Target, 2-amino-4-hydroxy-6-hydroxymethyldihydropteridine pyrophosphokinase from Bacteroidetes bacterium HGW-Bacteroidetes-6: MTIKNIVNKVFLSFGANIGNRRKNIELAFELIQKNDGKIIQTSHFYESTPLGFDSAHLFLNCCVELETYLNPQELILQLLKIESALKRQRFDPNRGYVDRTIDIDIIFYNDVIVEHSLLTIPHPRMQERLFVLKPLSEICPDFVHPVLKKTIAELLAECADVSKVELTLGL

Starting design, a 79-residue minibinder: QTLDIDLRKISPLDLFEILDAFLSGTDDDIEIKVIGKNGKTRKAKFNKKGAKSSDDLPDQYKDLLRELIDAFEDDDDDQ

Co-folded model of the target and the binder:
């Protein structure tokens, strides 16, 4: 049986706010490239500083372009496995979830629209999040959002998010 | 509503499909009882009625899936 390989273009968003934030994100890159696909582009890192009094939990954020053979369900399960490997989480039946070392979100999978209870693509709030739009605009400013019918550059320009999101100098 | 899951008997993809169907099928508060790979039982509760805002549910469902994947990958005696 001859099967033509289908490579899917995916945009991911990464966030980390505890521990060694940069190392946690870079370890996630290593695990993704080992098991799940090829990272084609990586944005710079940004630091998210919420306005007002919540500066004690600063996030480090970036976006990547990924090429993968995984379908959306396979991909989200692999990404959740990576999150688990980098931070072992336990349910607290009285308080819900506890701290995480890394969050990985699928922003786009190609021009598809997926609406499961457990998985929504494009990510339903990416257009409201400056910490997604700034790094994403570095790697795909001309990509057209398949629902909103606007480019990433246009979404960034009209974003109402007032949070402080600043490029970290890699030094 | 109550969902019982035995991770010794299903794959992560099966878990995704079962949980997605269960969450789509109920508006009530849920309790999920999970038997992990090590045979230990865990419970998770999710207050669906208290999170009926449309903005809250996708994050809470993803958090629930995260916790179940942790239980799937948790191997307390794996040394």
């Amino acid at each position: 049986m001859t099967i033509k390989n289908i490579v899917n273009k995916v945009f991911l968003s990464f966030g980390a706010n505890i521990g060694n934030r940069r190392k946690n994100i870079e370890l996630a890159f290593e695990l993704i490239q080992k098991n799940d696909g090829k990272i084609i582009q990586t944005s710079h890192f940004y630091e998210s500083t919420p306005l007002g009094f919540d500066s004690a939990h600063l996030f480090l954020n970036c976006c990547v372009e990924l090429e993968t053979y995984l379908n959306p369900q396979e991909l989200i399960l692999q990404l959740l496995k990576i999150e688990s490997a980098l931070k072992r989480q336990r349910f607290d039946p009285n308080r819900g979830y506890v701290d995480r070392t890394i969050d990985i979100d699928i922003i786009f999978y190609n021009d598809v629209i997926v609406e499961h209870s457990l998985l929504t693509i494009p990510h339903p709030r990416m257009q409201e999040r400056l910490f997604v739009l700034k790094p994403l605009s570095e790697i795909c400013p001309d990509f057209v959002h398949p629902v909103l019918k606007k480019t990433i550059a246009e979404l960034l320009a009209e974003c109402a998010d007032v949070s402080k999101v600043e490029l970290t100098l890699g030094l | 509503q109550t969902l019982d899951i035995d991770l010794r008997k299903i794959s992560p993809l099966d878990l995704f499909e079962i949980l997605d169907a269960f969450l789509s099928g109920t508006d009530d508060d849920i309790e999920i009882k999970v038997i992990g790979k090590n045979g230990k039982t865990r419970k998770a509760k999710f207050n669906k009625k208290g999170a009926k805002s449309s903005d809250d549910l996708p994050d809470q469902y993803k958090d629930l899936l995260r916790e179940l994947i942790d239980a799937f990958e948790d191997d307390d005696d794996d040394q």

The site includes a target helix running from Gln73 to Arg88 and the stretch from His116 to Thr120. Leu77, Leu80 and Leu118 offer nonpolar surface, with charged residues such as Arg100, Asp105 and Arg125 around them. The binder meets this site with two helices. All structures here, and all calls on whether binding rises, falls or holds, are computed rather than measured.

## Design 1: positions 13, 20, 38 and 74

This design has methionine in place of Leu13, glutamine in place of Asp20, aspartate in place of Asn38 and glutamate in place of Asp74. Leu13 rests on the target's Gln73 and Leu77, while Asp20 hydrogen-bonds to His116 and the backbone of Ser117 and Leu118. Asn38 has no steady partner, and Asp74 forms salt bridges with the target's Arg88 and Arg90.

Predicted binding is about as strong as in the parent sequence, here the starting design, which stays. Met13 also reaches the target's Glu74, Gln20 merely packs on His116, and positions 38 and 74 make no steady contact. Either the lost polar contacts are worth little or the replacements offset each other.

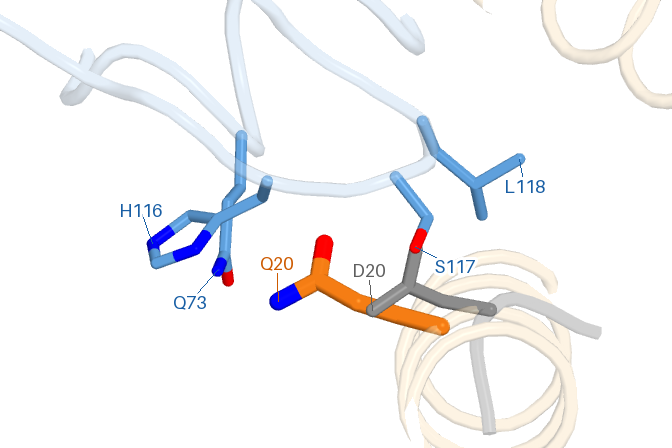
Glutamine (orange) in place of Asp20 (gray), with the target's Gln73, His116, Ser117 and Leu118 in blue. The close-ups each come from a single predicted structure, whose polar contacts are dashed; the text counts only contacts that most of the models share.

## Design 2: positions 12 and 44

Tyrosine goes in place of Pro12, which grazes the target's Leu77, and glycine in place of Ala44, a strand residue with no steady target contact.

The predicted verdict is that the pair destabilizes binding, so it is dropped. Tyr12 packs on the target's Lys81, and the binder's Ile69 gains that partner while its Glu73 loses it. The ring may disturb the local fit, or glycine may loosen the strand.

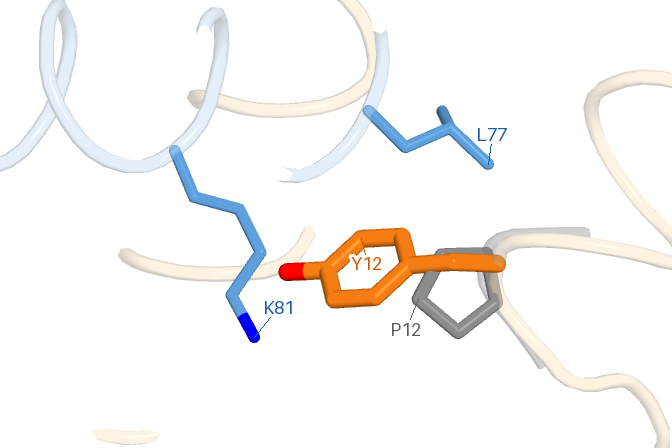
Tyrosine in place of Pro12, beside the target's Leu77 and Lys81.

## Design 3: position 64

Here alanine goes in place of Leu64, on the second helix, which has no lasting contact with the target.

The replacement leaves predicted binding about unchanged and is not kept. Ala64 has no partner either. Nearby, the binder's Lys62 gains a salt bridge to the target's Glu83, while Asp59 loses one to Arg125. The leucine appears to add little to the interface.

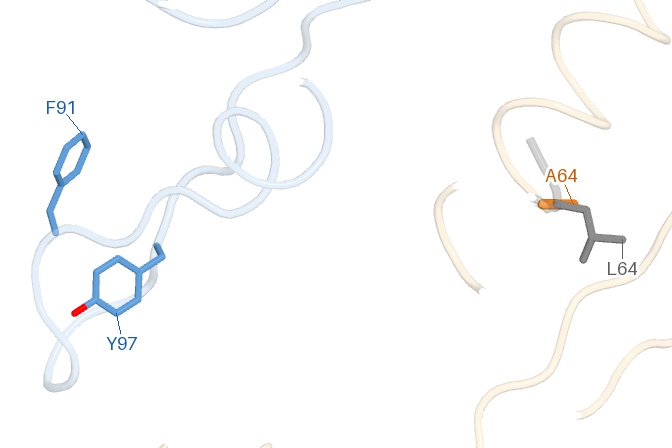
Alanine in place of Leu64, with the target's Phe91 and Tyr97.

## Design 4: position 61

Phenylalanine goes in place of Tyr61, which lies against the target's Ser117.

Relative to the parent sequence, this greatly weakens the predicted association, and tyrosine stays. No reliable bound arrangement emerges. Only a hydroxyl is removed, so a polar tip may matter here, but the tyrosine's packing contact does not explain so large an effect.

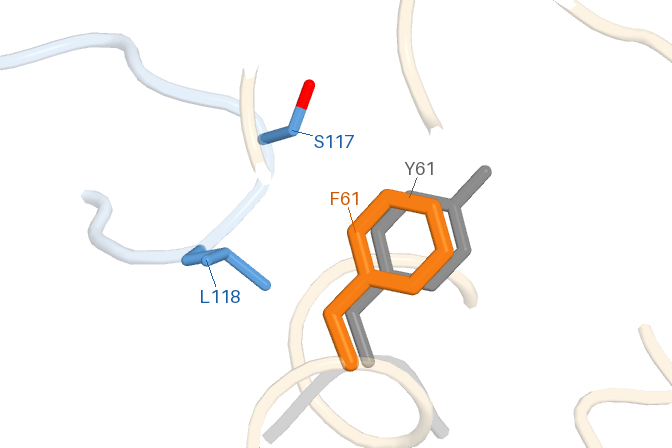
Phenylalanine in place of Tyr61, near the target's Ser117 and Leu118.

## Design 5: position 16

This design puts glutamine in place of Phe16, whose ring on the first helix touches the target's Gln73, Ile76, Leu77, Leu118 and Leu119.

With glutamine, the modelled association seems to deteriorate, and the replacement is discarded. The binder's position on the target becomes uncertain. A flexible amide is probably a poor substitute for a broad ring among these mostly nonpolar side chains.

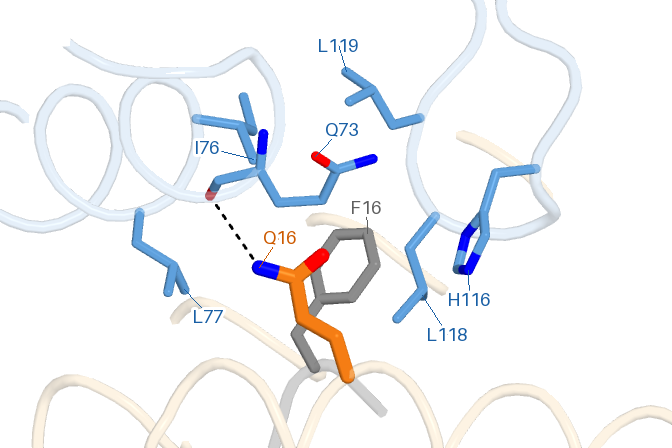
Glutamine in place of Phe16, among the target's Gln73, Ile76, Leu77, His116, Leu118 and Leu119.

## Design 6: position 19

Tryptophan goes in place of Leu19, which sits against the target's Leu118.

In this variant, predicted binding is far weaker than in the parent sequence, so leucine stays. The complex cannot be modelled with confidence. The binder's Phe16, Leu23 and Leu65 also gather around the target's Leu118, likely leaving little room for an indole.

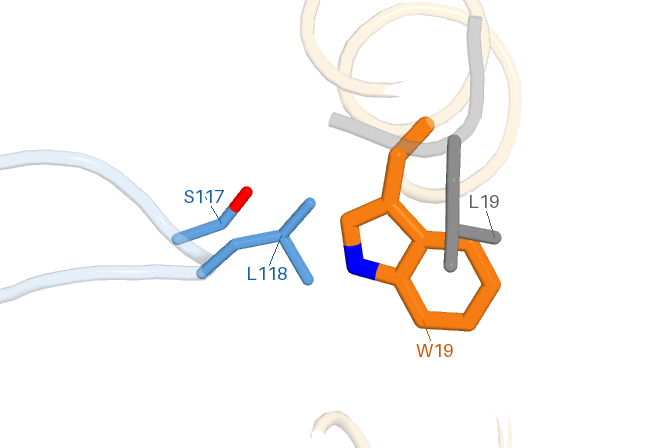
Tryptophan in place of Leu19, next to the target's Ser117 and Leu118.

## Design 7: positions 67 and 70

Isoleucine goes in place of Glu67, which touches the target's Phe91, and phenylalanine in place of Asp70, which hydrogen-bonds to the target's Ser84.

Together they are predicted to be strongly destabilizing for binding, and neither is kept. No trustworthy pose remains to inspect. Phenylalanine cannot keep aspartate's hydrogen bond and adds bulk, but the isoleucine could contribute too.

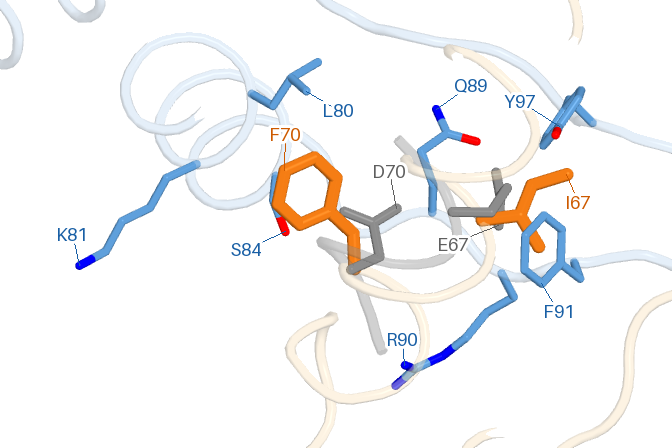
Phenylalanine in place of Asp70 and isoleucine in place of Glu67, laid onto the earlier design's pose near the target's Leu80, Lys81, Ser84 and Phe91.

## Design 8: positions 20 and 63

This design has tyrosine in place of Asp20, the hydrogen-bonding partner of the target's His116 to Leu118, and leucine in place of Asp63, which pairs with the target's Arg100.

These replacements sharply weaken predicted binding and are dropped. The docking is too uncertain to assign contacts. Design 1 tolerates losing Asp20's hydrogen bonds, so tyrosine's bulk or the loss of Asp63's charge is a likelier cause.

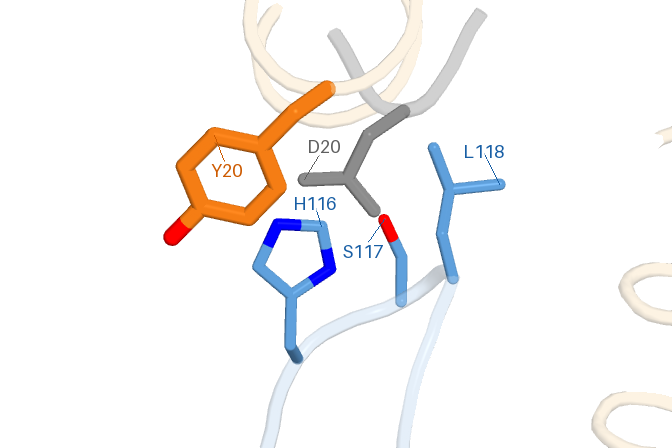
Tyrosine in place of Asp20, facing the target's His116, Ser117 and Leu118.

## Design 9: positions 16, 20, 58 and 73

Here we have tyrosine in place of Phe16, glutamine in place of Asp20, arginine in place of Pro58 and valine in place of Glu73. Phe16 covers the patch around the target's Leu77 and Leu118, and Asp20 hydrogen-bonds along His116 to Leu118. Pro58 has no steady partner, and Glu73 leans on the target's Lys81.

Relative to the parent sequence, the set strengthens the predicted association, and this design becomes the new parent. Tyr16 retains most of the ring's packing and hydrogen-bonds to the target's His116. Gln20 bonds to the backbone of Ser117 and Leu118, which it does not do in design 1. Arg58 adds a hydrogen bond to the target's Thr120, Val73 packs on Ser84, and the binder's Ile69 picks up Lys81. Adding polar contacts while preserving the nonpolar center plausibly helps, though no single replacement can take the credit.

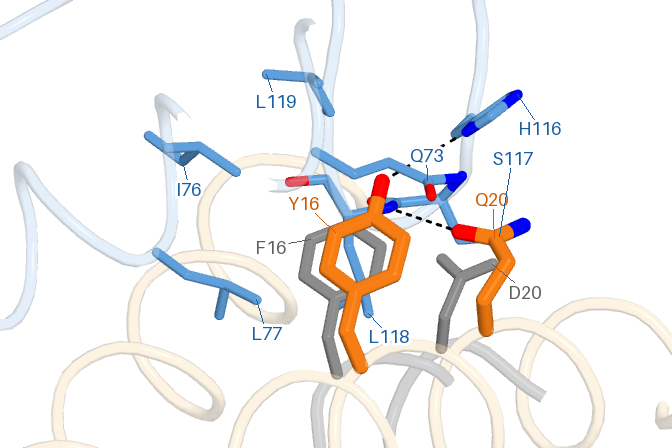
Tyrosine in place of Phe16 and glutamine in place of Asp20, with the target's Gln73, Ile76, Leu77 and His116 to Leu119.

## Design 10: position 46

Valine goes in place of Phe46, on the binder's third strand, where it has no steady contact with the target.

With valine, the modelled association seems to improve, and the replacement joins the parent sequence. Val46 has no target partner either, so contacts do not explain the gain. Valine suits strands and might subtly alter how the binder supports its helices.

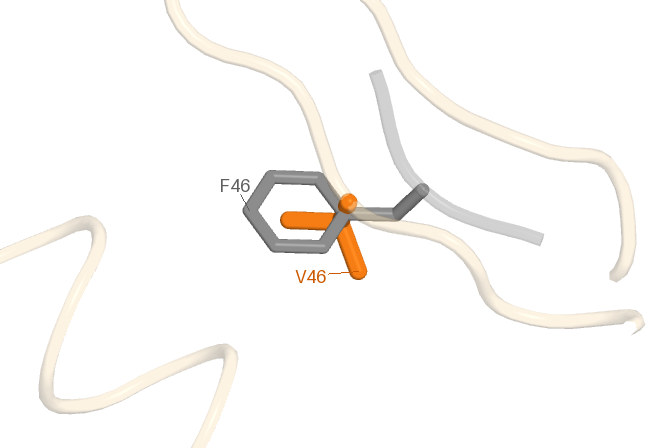
Valine in place of Phe46, with no target residue close enough to draw.

## Design 11: positions 55 and 65

Tyrosine goes in place of Asp55, which at this point forms a salt bridge with the target's Arg125, and phenylalanine in place of Leu65, which packs on the target's Leu80 and Leu118.

Predicted binding in this variant is much weaker than in the parent sequence, and both are discarded. Tyr55 lies on the target's Pro124 and Arg125. Phe65 extends to Leu77, which the binder's Tyr16 no longer touches. That suggests crowding at the center, although Tyr55 may share the blame.

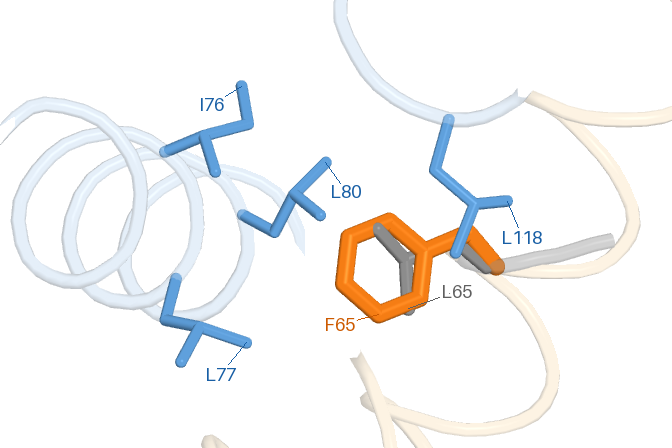
Phenylalanine in place of Leu65, among the target's Ile76, Leu77, Leu80 and Leu118.

## Design 12: positions 54 and 55

This design has lysine in place of Ser54, which lacks a steady partner, and asparagine in place of Asp55, the salt-bridge partner of the target's Arg125.

The predicted verdict is stabilizing for binding, and both carry forward. Lys54 makes no steady contact, and Asn55 simply packs on the target's Arg125. That salt bridge is apparently dispensable, perhaps because the binder's Asp59 also pairs with Arg125. Making this acidic binder less negative might help, but the contacts show no clear source of gain.

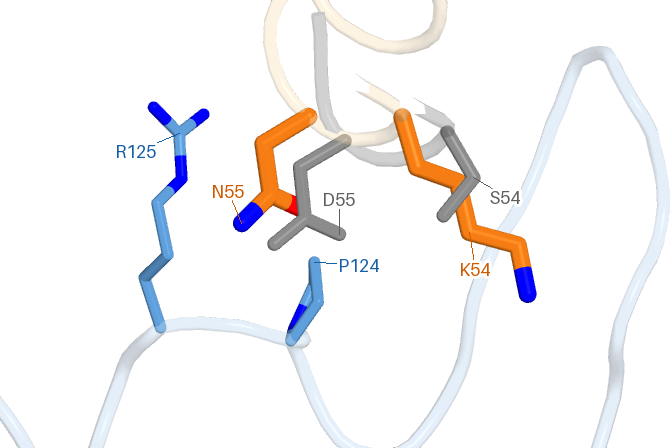
Asparagine in place of Asp55 and lysine in place of Ser54, near the target's Pro124 and Arg125.

## Design 13: position 12

Methionine goes in place of Pro12, which only brushes the target's Leu77.

This leaves predicted binding essentially unchanged, so proline stays. Met12 packs on the target's Leu77, while the binder's Val73 loses a backbone hydrogen bond to Arg88. Extra packing at this edge seems to bring little net benefit.

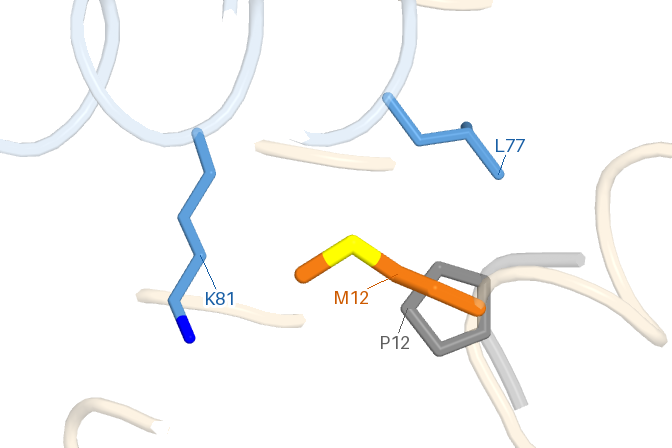
Methionine in place of Pro12, beside the target's Leu77 and Lys81.

## Design 14: positions 24 and 61

Glutamate goes in place of Ser24, now only lightly touching the target's Ser117, and arginine in place of Tyr61, which packs on that same serine.

Relative to the parent sequence, the pair weakens the predicted association and is not kept. Both positions touch the target's Ser117 much as before, but the binder's Tyr16 loses its hydrogen bond to His116. Taken with design 4, this hints that position 61 needs both ring and hydroxyl, though Glu24 could also be responsible.

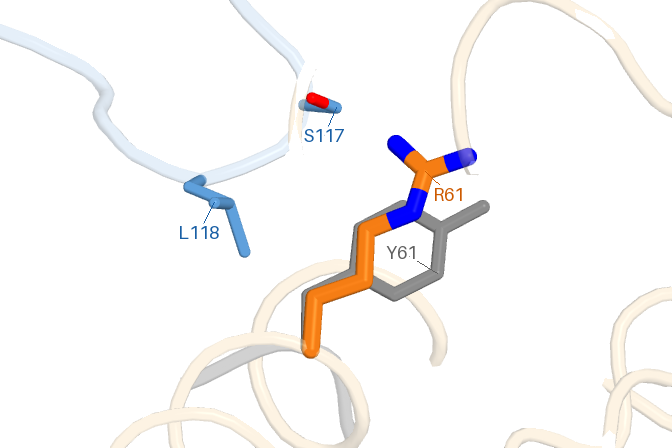
Arginine in place of Tyr61, near the target's Ser117 and Leu118.

## Design 15: positions 13 and 17

Methionine goes in place of Leu13, which rests on the target's Leu77, and phenylalanine in place of Glu17, which has no steady partner.

With these replacements, the modelled association seems to hold, and the parent sequence stays. Met13 adds the target's Gln73 and Glu74, and Phe17 skims Gln73. The binder's Gln20 takes over the His116 hydrogen bond from Tyr16 but lets go of Ser117, so gains and losses may cancel.

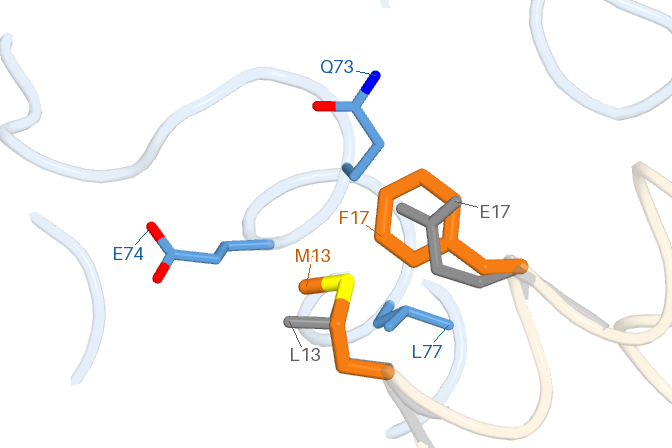
Methionine in place of Leu13 and phenylalanine in place of Glu17, with the target's Gln73, Glu74 and Leu77.

## What the target wants

The best overall is design 12, which carries Tyr16, Gln20, Val46, Lys54, Asn55, Arg58 and Val73. It is predicted to bind far better than the starting design, with a confidently modelled interface.

Final sequence: QTLDIDLRKISPLDLYEILQAFLSGTDDDIEIKVIGKNGKTRKAKVNKKGAKSKNDLRDQYKDLLRELIDAFVDDDDDQ

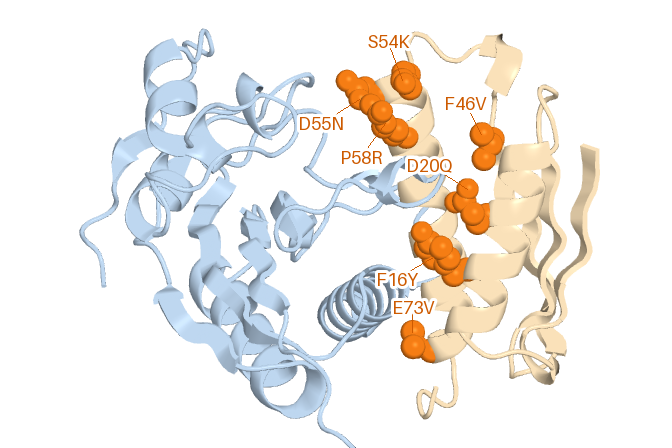
The final complex, with the target pale blue, the binder pale orange and side chains that differ from the start as orange spheres.

The predictions favor a snug nonpolar center over the target's Leu77, Leu80 and Leu118. The binder supplies it with an aromatic ring at 16 and aliphatic side chains at 13, 19, 23, 65 and 69.

Around that center, they favor polar partners. The binder's Tyr16 reaches the target's His116, Gln20 the backbone of Ser117 and Leu118, Arg58 Thr120, and Asp70 Ser84, while Tyr61 lies against Ser117. The binder's Asp59, Lys62 and Arg66 pair with the target's Arg125, Asp105 and Glu83, respectively. Small, neutral asparagine serves at 55, and valine at 46 helps without a steady target contact.

The predictions argue against glutamine at 16, tryptophan at 19 and giving up tyrosine at 61. New aromatic rings at 12, 20, 55, 65 and 70 also deserve caution, though each fares badly only in combination with another replacement.